Target, an AraC family transcriptional regulator: MIKELEQFSIFGVSALTNAKFESDVKTSQIIPLWKNFHQILSTPSEIYSVYYDYKNTLDLENLEYKVCVGVKEKEKGEKVLIKEGKYMLFEDFGKPEIITPKLWQEIYKFFKNSNLQRKFETDFDFYTANKVQIYIGIKE

Starting nanobody binder, numbered sequentially: QLQLVESGGGLVQAGGSMRLSCAASGTIIYYPVGWHRQAPGKQRELVAKIDGDDTDYDDSVKGRFTISRDNTKNTVYLQMNSLKVEDTAVYYCAARGSGPGLDDYWGQGTQVTVSS

Here is the predicted structure of the unmutated complex.
């Protein structure tokens, strides 16, 4: 489902990472980022994981990017913008540790077989009580 | 993040059988999983893949190797029958990762040695 979003900000903690680092638990930057987030903020009801500042977008095995885990309300931490534009929404109900990998596999299959192209400006995961939503920026 | 650990490798005579296991630290059902192998001096190659109910095999192992999955144990298996000396390699399991890139989670590998 295509959604048009206006620009908005989130506030959280960020890390620089790449596809190779995230392929191994020992080198992951996202795992310790989530640990730091939970130490700084109590369990908020709505959490964003924003992917931005992409590099090497023509070579997804060497994709470099920043990730910010945060909340929409002003808090301590880095302000990160979710850019305005068109997004493809992928969503399902369930626990994040089960649903999030399922949705990313659907995303990979969708774009492999689609004329739609990823924009690679901002993409984000949105977590609520028992729902996961993943927004993928798409070109016009 | 998903952690993968291979086991079941060792020494086996040509014509024999062996089963490799790839135990995952979490739910594996939604990840495409592949078995790869790397022989000395060669590049790592995909041998077998399972994605949902779909399986696929390299031509060199069709009819001899079977990939399967036990979701209750979060484990993927590679049953290897009619083993040949050319099957000697380090065998790795890998799962297609989640996130904005095409990152895979890799195990540490297990050695399979087929003696004549």
């Amino acid at each position: 489902m295509i959604k048009e979003l206006e620009q908005f900000s989130i506030f959280g903690v960020s890390a620089l990472t790449n596809a190779k680092f995230e392929s191994d638990v020992k080198t992951s930057q996202i795992i310790p980022l989530w640990k730091n987030f939970h130490q700084i903020l109590s369990t908020p009801s709505e959490i964003y994981s924003v992917y931005y500042d992409y590099k090497n977008t023509l070579d997804l095995e060497n994709l470099e990017y920043k990730v910010c885990v945060g909340v929409k309300e002003k808090e301590k931490g880095e302000k990160v913008l979710i850019k305005e534009g068109k997004y493809m929404l992928f969503e399902d109900f369930g626990k994040p540790e089960i649903i999030t990998p399922k949705l990313w596999q659907e995303i990979y299959k969708f774009f492999k077989n689609s004329n739609l192209q990823r924009k690679f400006e901002t993409d984000f995961d949105f977590y609520t009580a028992n729902k996961v939503q993943i927004y993928i920026g798409i070109k016009e | 993040q998903l952690q993968l650990v291979e086991s079941g490798g060792g020494l086996v005579q040509a014509g024999g059988s062996m089963r490799l296991s790839c135990a995952a630290s979490g739910t594996i059902i939604y990840y495409p999983v592949g078995w790869h192998r790397q022989a000395p001096g060669k590049q790592r190659e995909l041998v077998a893949k399972i994605d949902g109910d779909d399986t696929d095999y390299d031509d060199s192992v069709k009819g001899r190797f079977t990939i399967s999955r036990d979701n209750t144990k979060n484990t993927v298996y590679l049953q290897m029958n009619s083993l040949k000396v050319e099957d000697t390699a380090v065998y790795y399991c890998a799962a297609r990762g989640s996130g904005p890139g095409l990152d895979d989670y890799w195990g540490q590998g297990t050695q399979v040695t087929v003696s004549s």

Every structure and outcome here is computed by structure prediction, not measured.

## Design 1

Problem: Indicate whether Y31F/Y105V raises, lowers, or preserves predicted binding.

Solution: Lowers it. In the starting binder, Tyr31 of CDR1 rests on target Pro101, and Tyr105 of CDR3 on target Ser23. One loses its hydroxyl and the other its ring. The variant cannot be placed confidently, and either loss could matter.

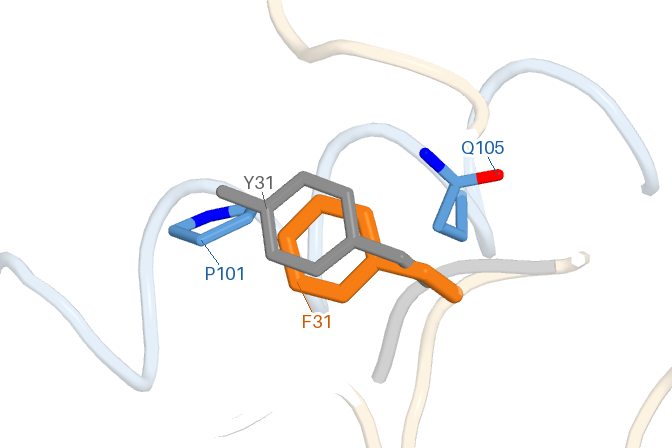
Y31F near target Pro101 and Gln105, with the old side chain gray, the new one orange and target residues blue. These views use one predicted model apiece and draw its polar contacts as dashes; some don't hold up in repeat predictions, and the text doesn't count them.

## Design 2

Problem: Is Y31D/S98F predicted to bind worse than the running best?

Solution: Yes, worse. Binder Tyr31 and Ser98 both meet target Pro101, and Ser98 also meets target Trp104. A charge may suit this nonpolar patch poorly, or phenylalanine may crowd it, but the new contacts are uncertain.

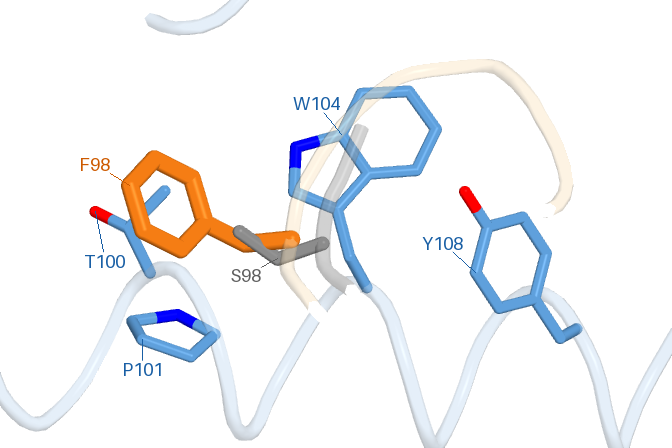
S98F near target Pro101, Trp104 and Tyr108.

## Design 3

Problem: Is predicted binding preserved, improved, or reduced following S98G/Y105L?

Solution: Reduced. Glycine removes the binder side chain lying against target Pro101 and Trp104, while leucine replaces the ring against target Ser23. Lost packing is plausible, though no reliable structure shows it.

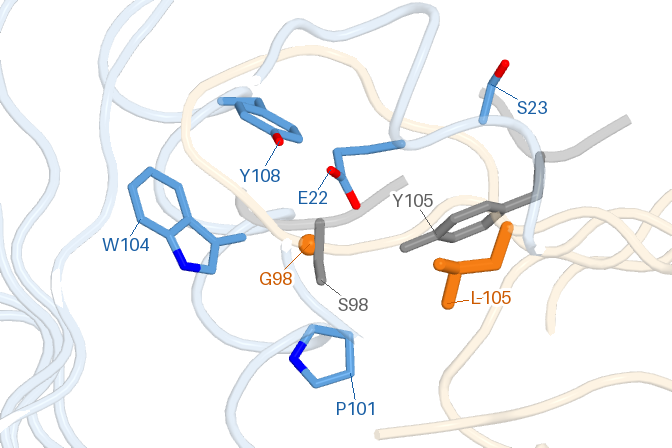
S98G/Y105L near target Ser23, Pro101 and Trp104.

## Design 4

Problem: Tag the prediction for P32N/D104T as better, worse, or a tie.

Solution: Worse. Binder Pro32 sits against target Gln105, while binder Asp104 only grazes target Ser23. Removing proline may loosen CDR1, but the variant's placement is unsure and neither substitution is isolated.

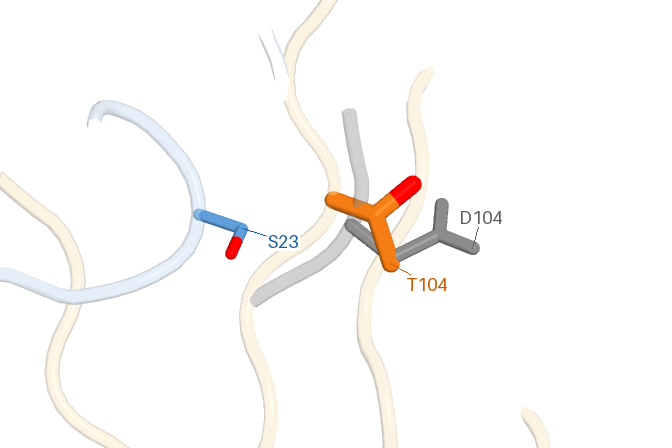
D104T near target Ser23, overlaid on the earlier design's pose.

## Design 5

Problem: Is G99T/G101D expected to be a stronger or weaker binder than the running best?

Solution: Weaker. Both binder glycines hydrogen-bond through their backbones to target Tyr108. Glycine allows tight turns and close approach, so added side chains may distort the loop. No dependable pose confirms this.

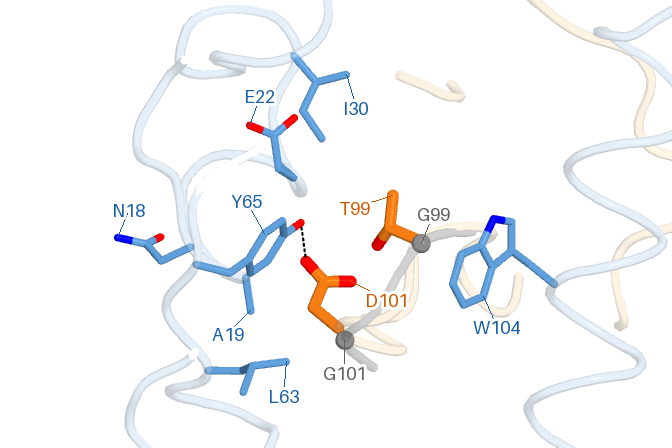
G99T/G101D near target Ala19, Leu63, Tyr65 and Trp104.

## Design 6

Problem: Does Y31R/P100M raise, lower, or preserve predicted binding?

Solution: Lowers it. Binder Pro100 nestles among target Tyr51, Tyr54, Tyr65 and Trp104, its backbone hydrogen-bonded to target Arg118. Flexible methionine may fit this aromatic pocket less well than a compact ring. However, the binder also loses its tyrosine against target Pro101, and the new arrangement is unresolved.

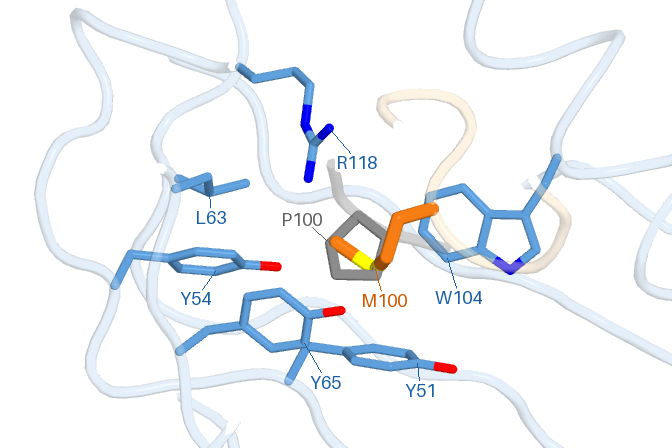
P100M among target Tyr51, Tyr54, Tyr65 and Trp104.

## Design 7

Problem: Is Y31R/D104V predicted to bind worse than the running best?

Solution: No, it's better, and it replaces the start as the running best. Binder Val104 makes a backbone hydrogen bond to target Ser23, which aspartate only grazed. Binder Arg31 merely brushes target Pro101 and Gln105, and binder Tyr30 leaves target Ile98. Removing a negative charge near target Glu22 may help. Since Y31R also appears in Design 6, suspicion there shifts toward P100M.

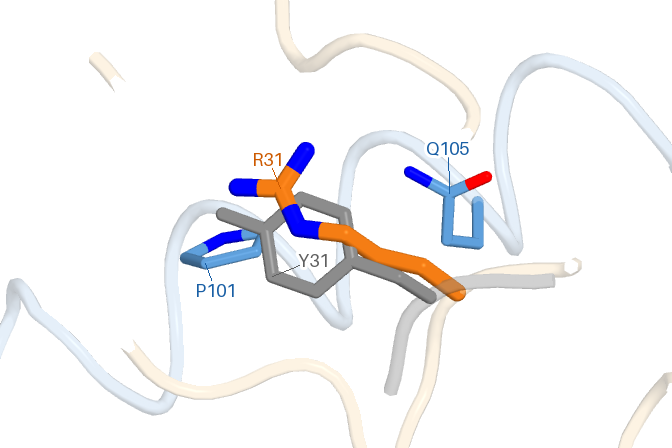
Y31R near target Pro101 and Gln105.

## Design 8

Problem: Is predicted binding preserved, improved, or reduced following D103V/Y105H?

Solution: Improved, and both substitutions carry forward. Binder Asp103 touched only target Ala19, whereas valine also reaches Glu22 and Ser23. Binder His105 gives up tyrosine's contact with target Glu22 but stays on Ser23 and hydrogen-bonds to its backbone. Either the packing or the bond could help. Target Pro101 meanwhile trades binder Ser98 for Arg31.

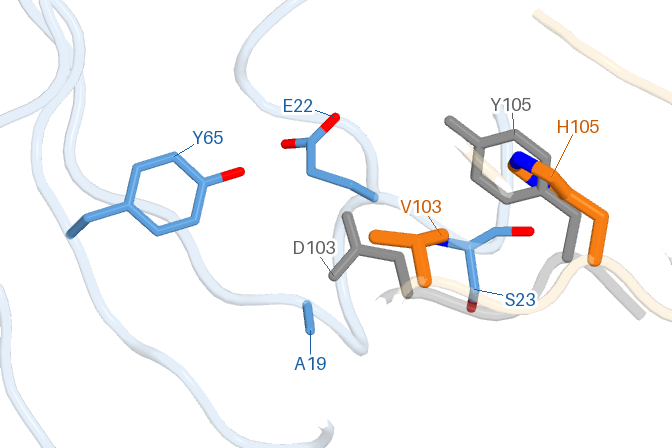
D103V/Y105H near target Ala19, Glu22 and Ser23.

## Design 9

Problem: Tag the prediction for G97Q/V104N as better, worse, or a tie.

Solution: Worse. Binder Gln97 keeps glycine's backbone hydrogen bond to target Gln105 and adds bonds to target Glu22 and Tyr108. Binder Asn104, like valine, skims target Ser23. Yet binder Val103 loses target Glu22 and Ser23, and binder Gln3 loses target Val25, suggesting that the new contacts displace useful packing.

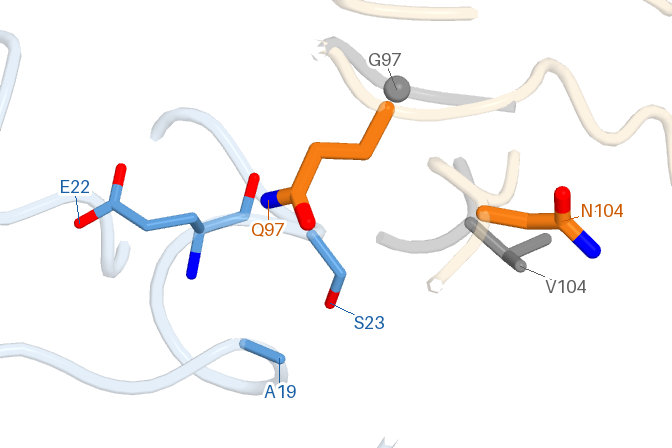
G97Q/V104N near target Ala19, Glu22 and Ser23.

## Design 10

Problem: Is G99E/V103W expected to be a stronger or weaker binder than the running best?

Solution: Much weaker. Binder Gly99 bonds to target Tyr108, and binder Val103 fits against target Ala19, Glu22 and Ser23. Both replacements are much larger, so crowding is plausible, although the model settles on no trustworthy pose.

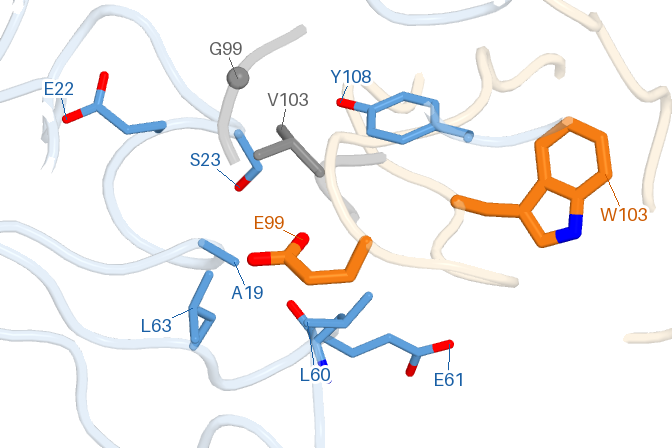
G99E/V103W near target Ala19, Glu22 and Tyr108, overlaid on the earlier design's pose.

## Design 11

Problem: Indicate whether Y30E/G101Y raises, lowers, or preserves predicted binding.

Solution: Lowers it sharply. Binder Tyr30 lies against target Lys102, and binder Gly101 bonds to target Tyr108. Glutamate could in principle pair with the lysine, but the new contacts are unknown. As in Design 5, binder position 101 may lack room for a side chain.

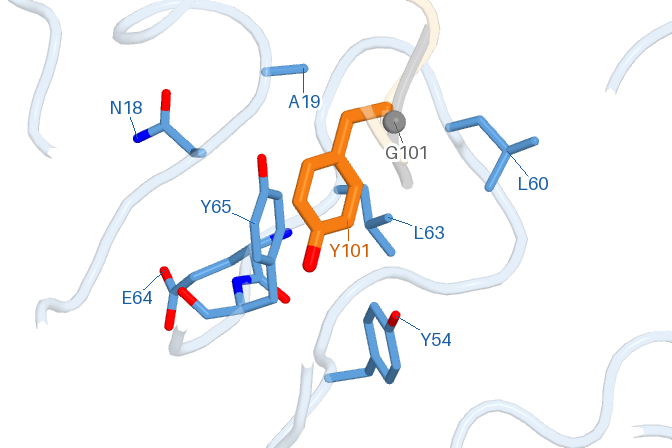
G101Y near target Tyr54, Leu60, Leu63 and Tyr65, overlaid on the earlier design's pose.

## Design 12

Problem: Is L102W/H105N predicted to bind worse than the running best?

Solution: Yes, far worse. Binder Leu102 contacts target Leu60 and Tyr108 and bonds backbone to backbone with Leu60. Tryptophan may overfill this site, or asparagine may fail to reproduce histidine's hold on target Ser23. The structure is too uncertain to decide.

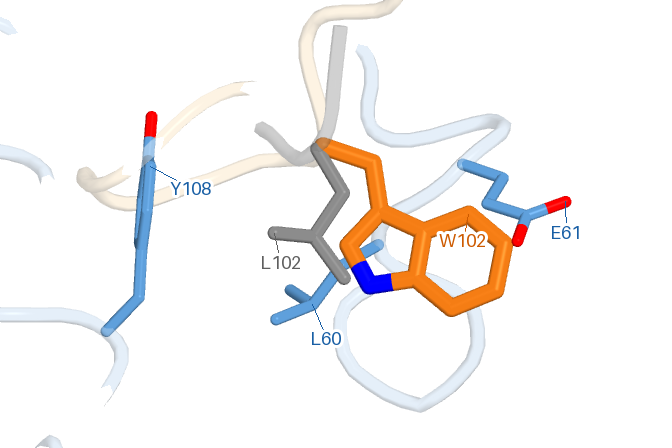
L102W near target Leu60, Glu61 and Tyr108, overlaid on the earlier design's pose.

## Design 13

Problem: Is predicted binding preserved, improved, or reduced following L102P/V104R?

Solution: Roughly preserved, so the running best stays. Binder Pro102, lacking an amide hydrogen, loses the bond to target Leu60 but still contacts Leu60 and Tyr108. Binder Arg104 only skims target Ser23 and Glu61. A new hydrogen bond from binder Arg96 to target Gln105 may offset packing lost by binder Arg31, Pro32 and Val103.

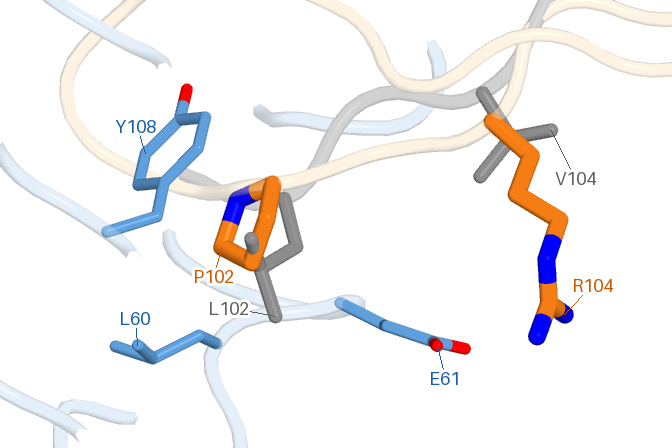
L102P/V104R near target Leu60, Glu61 and Tyr108.

## Design 14

Problem: Tag the prediction for G97N/H105Y as better, worse, or a tie.

Solution: Worse, by a wide margin. Binder Asn97 bonds to target Glu22 and Tyr108 instead of Gln105. Binder Tyr105 spreads over target Glu22, Ser23 and Asp24 but lacks histidine's hydrogen bond. As in Design 9, binder Val103 loses target Glu22, hinting that a side chain at 97 competes for space.

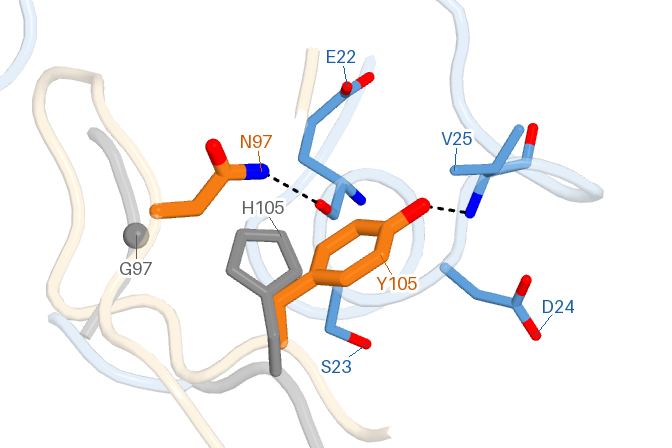
G97N/H105Y near target Glu22, Ser23 and Asp24.

## Design 15

Problem: Is S98G/H105Y expected to be a stronger or weaker binder than the running best?

Solution: Weaker. Binder Gly98 scarcely reaches target Trp104, where serine packed, and binder Tyr105 touches target Ser23 without bonding to it. Either loss may outweigh binder Gln1's new contact with target Val25.

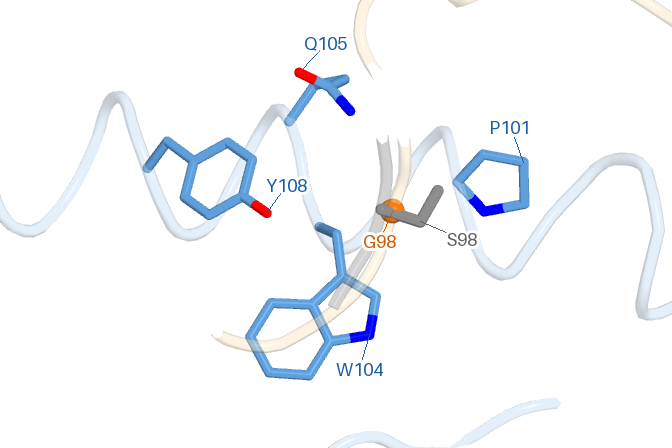
S98G near target Trp104, Gln105 and Tyr108.

## Design 16

Problem: Does V103T/V104I raise, lower, or preserve predicted binding?

Solution: Raises it, giving a new running best. Binder Thr103 keeps valine's contacts with target Glu22 and Ser23, and its hydroxyl bonds to the backbone of target Ala19. Binder Ile104 still only grazes target Ser23. The new bond is a plausible cause, though binder Thr27 also gains target Pro101 and binder Leu102 gains target Glu61.

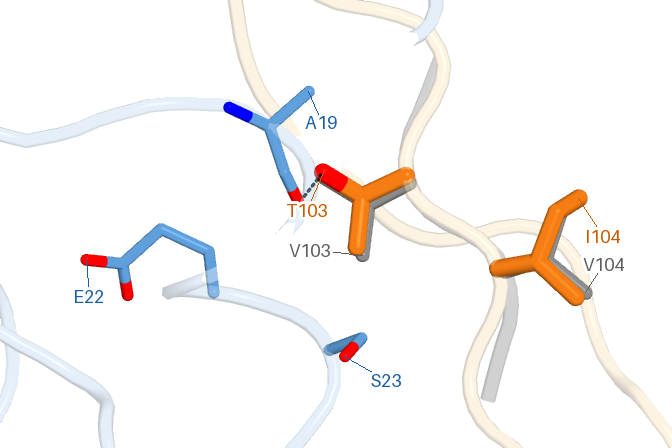
V103T/V104I near target Ala19, Glu22 and Ser23.

## Design 17

Problem: Is Y30H/R96F predicted to bind worse than the running best?

Solution: Yes, worse. Binder His30 keeps tyrosine's contact with target Lys102, but binder Phe96 loses arginine's packing against target Tyr108 and just brushes Gln105. Binder Thr27 also leaves target Pro101. A rigid ring may not reach where arginine's long chain does.

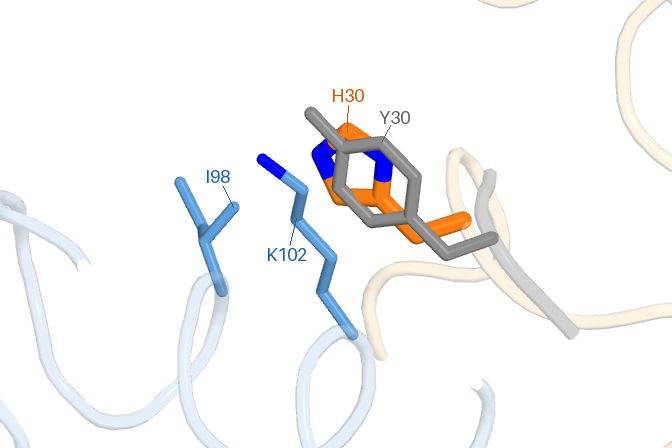
Y30H near target Ile98 and Lys102.

## What the target wants

The overall best is Design 16, which carries Y31R/D103T/D104I/Y105H and is predicted to bind far better than the start: QLQLVESGGGLVQAGGSMRLSCAASGTIIYRPVGWHRQAPGKQRELVAKIDGDDTDYDDSVKGRFTISRDNTKNTVYLQMNSLKVEDTAVYYCAARGSGPGLTIHWGQGTQVTVSS

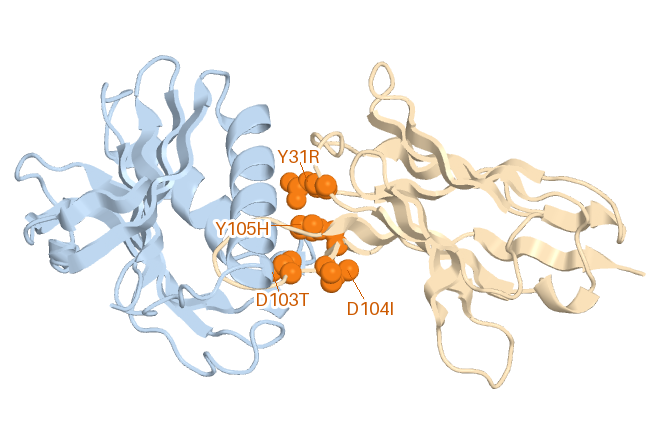
The final complex, with the target pale blue, the binder pale orange and side chains that differ from the start as orange spheres.

Substitutions come in pairs, so preferences at single positions are inferences. The predictions favor a compact CDR3 carrying most of the interface. Binder Pro100 fills the aromatic pocket, while Gly97, Gly99 and Gly101 offer their backbones to target Tyr108. Around them, the binder does best with a small serine at 98 against target Trp104, and with a long arginine at 96 and a moderate nonpolar residue at 102 against target Tyr108.

Along the target helix bearing Ala19, Glu22 and Ser23, the predictions favor side chains that bond to its backbone, namely binder Thr103 and His105, with a branched nonpolar residue at 104. In CDR1, they favor keeping Tyr30 and Pro32 and accept Arg31. They argue against side chains at the three glycines, large aromatics at binder 96, 98, 102 or 103, and retaining the acidic pair at 103 and 104.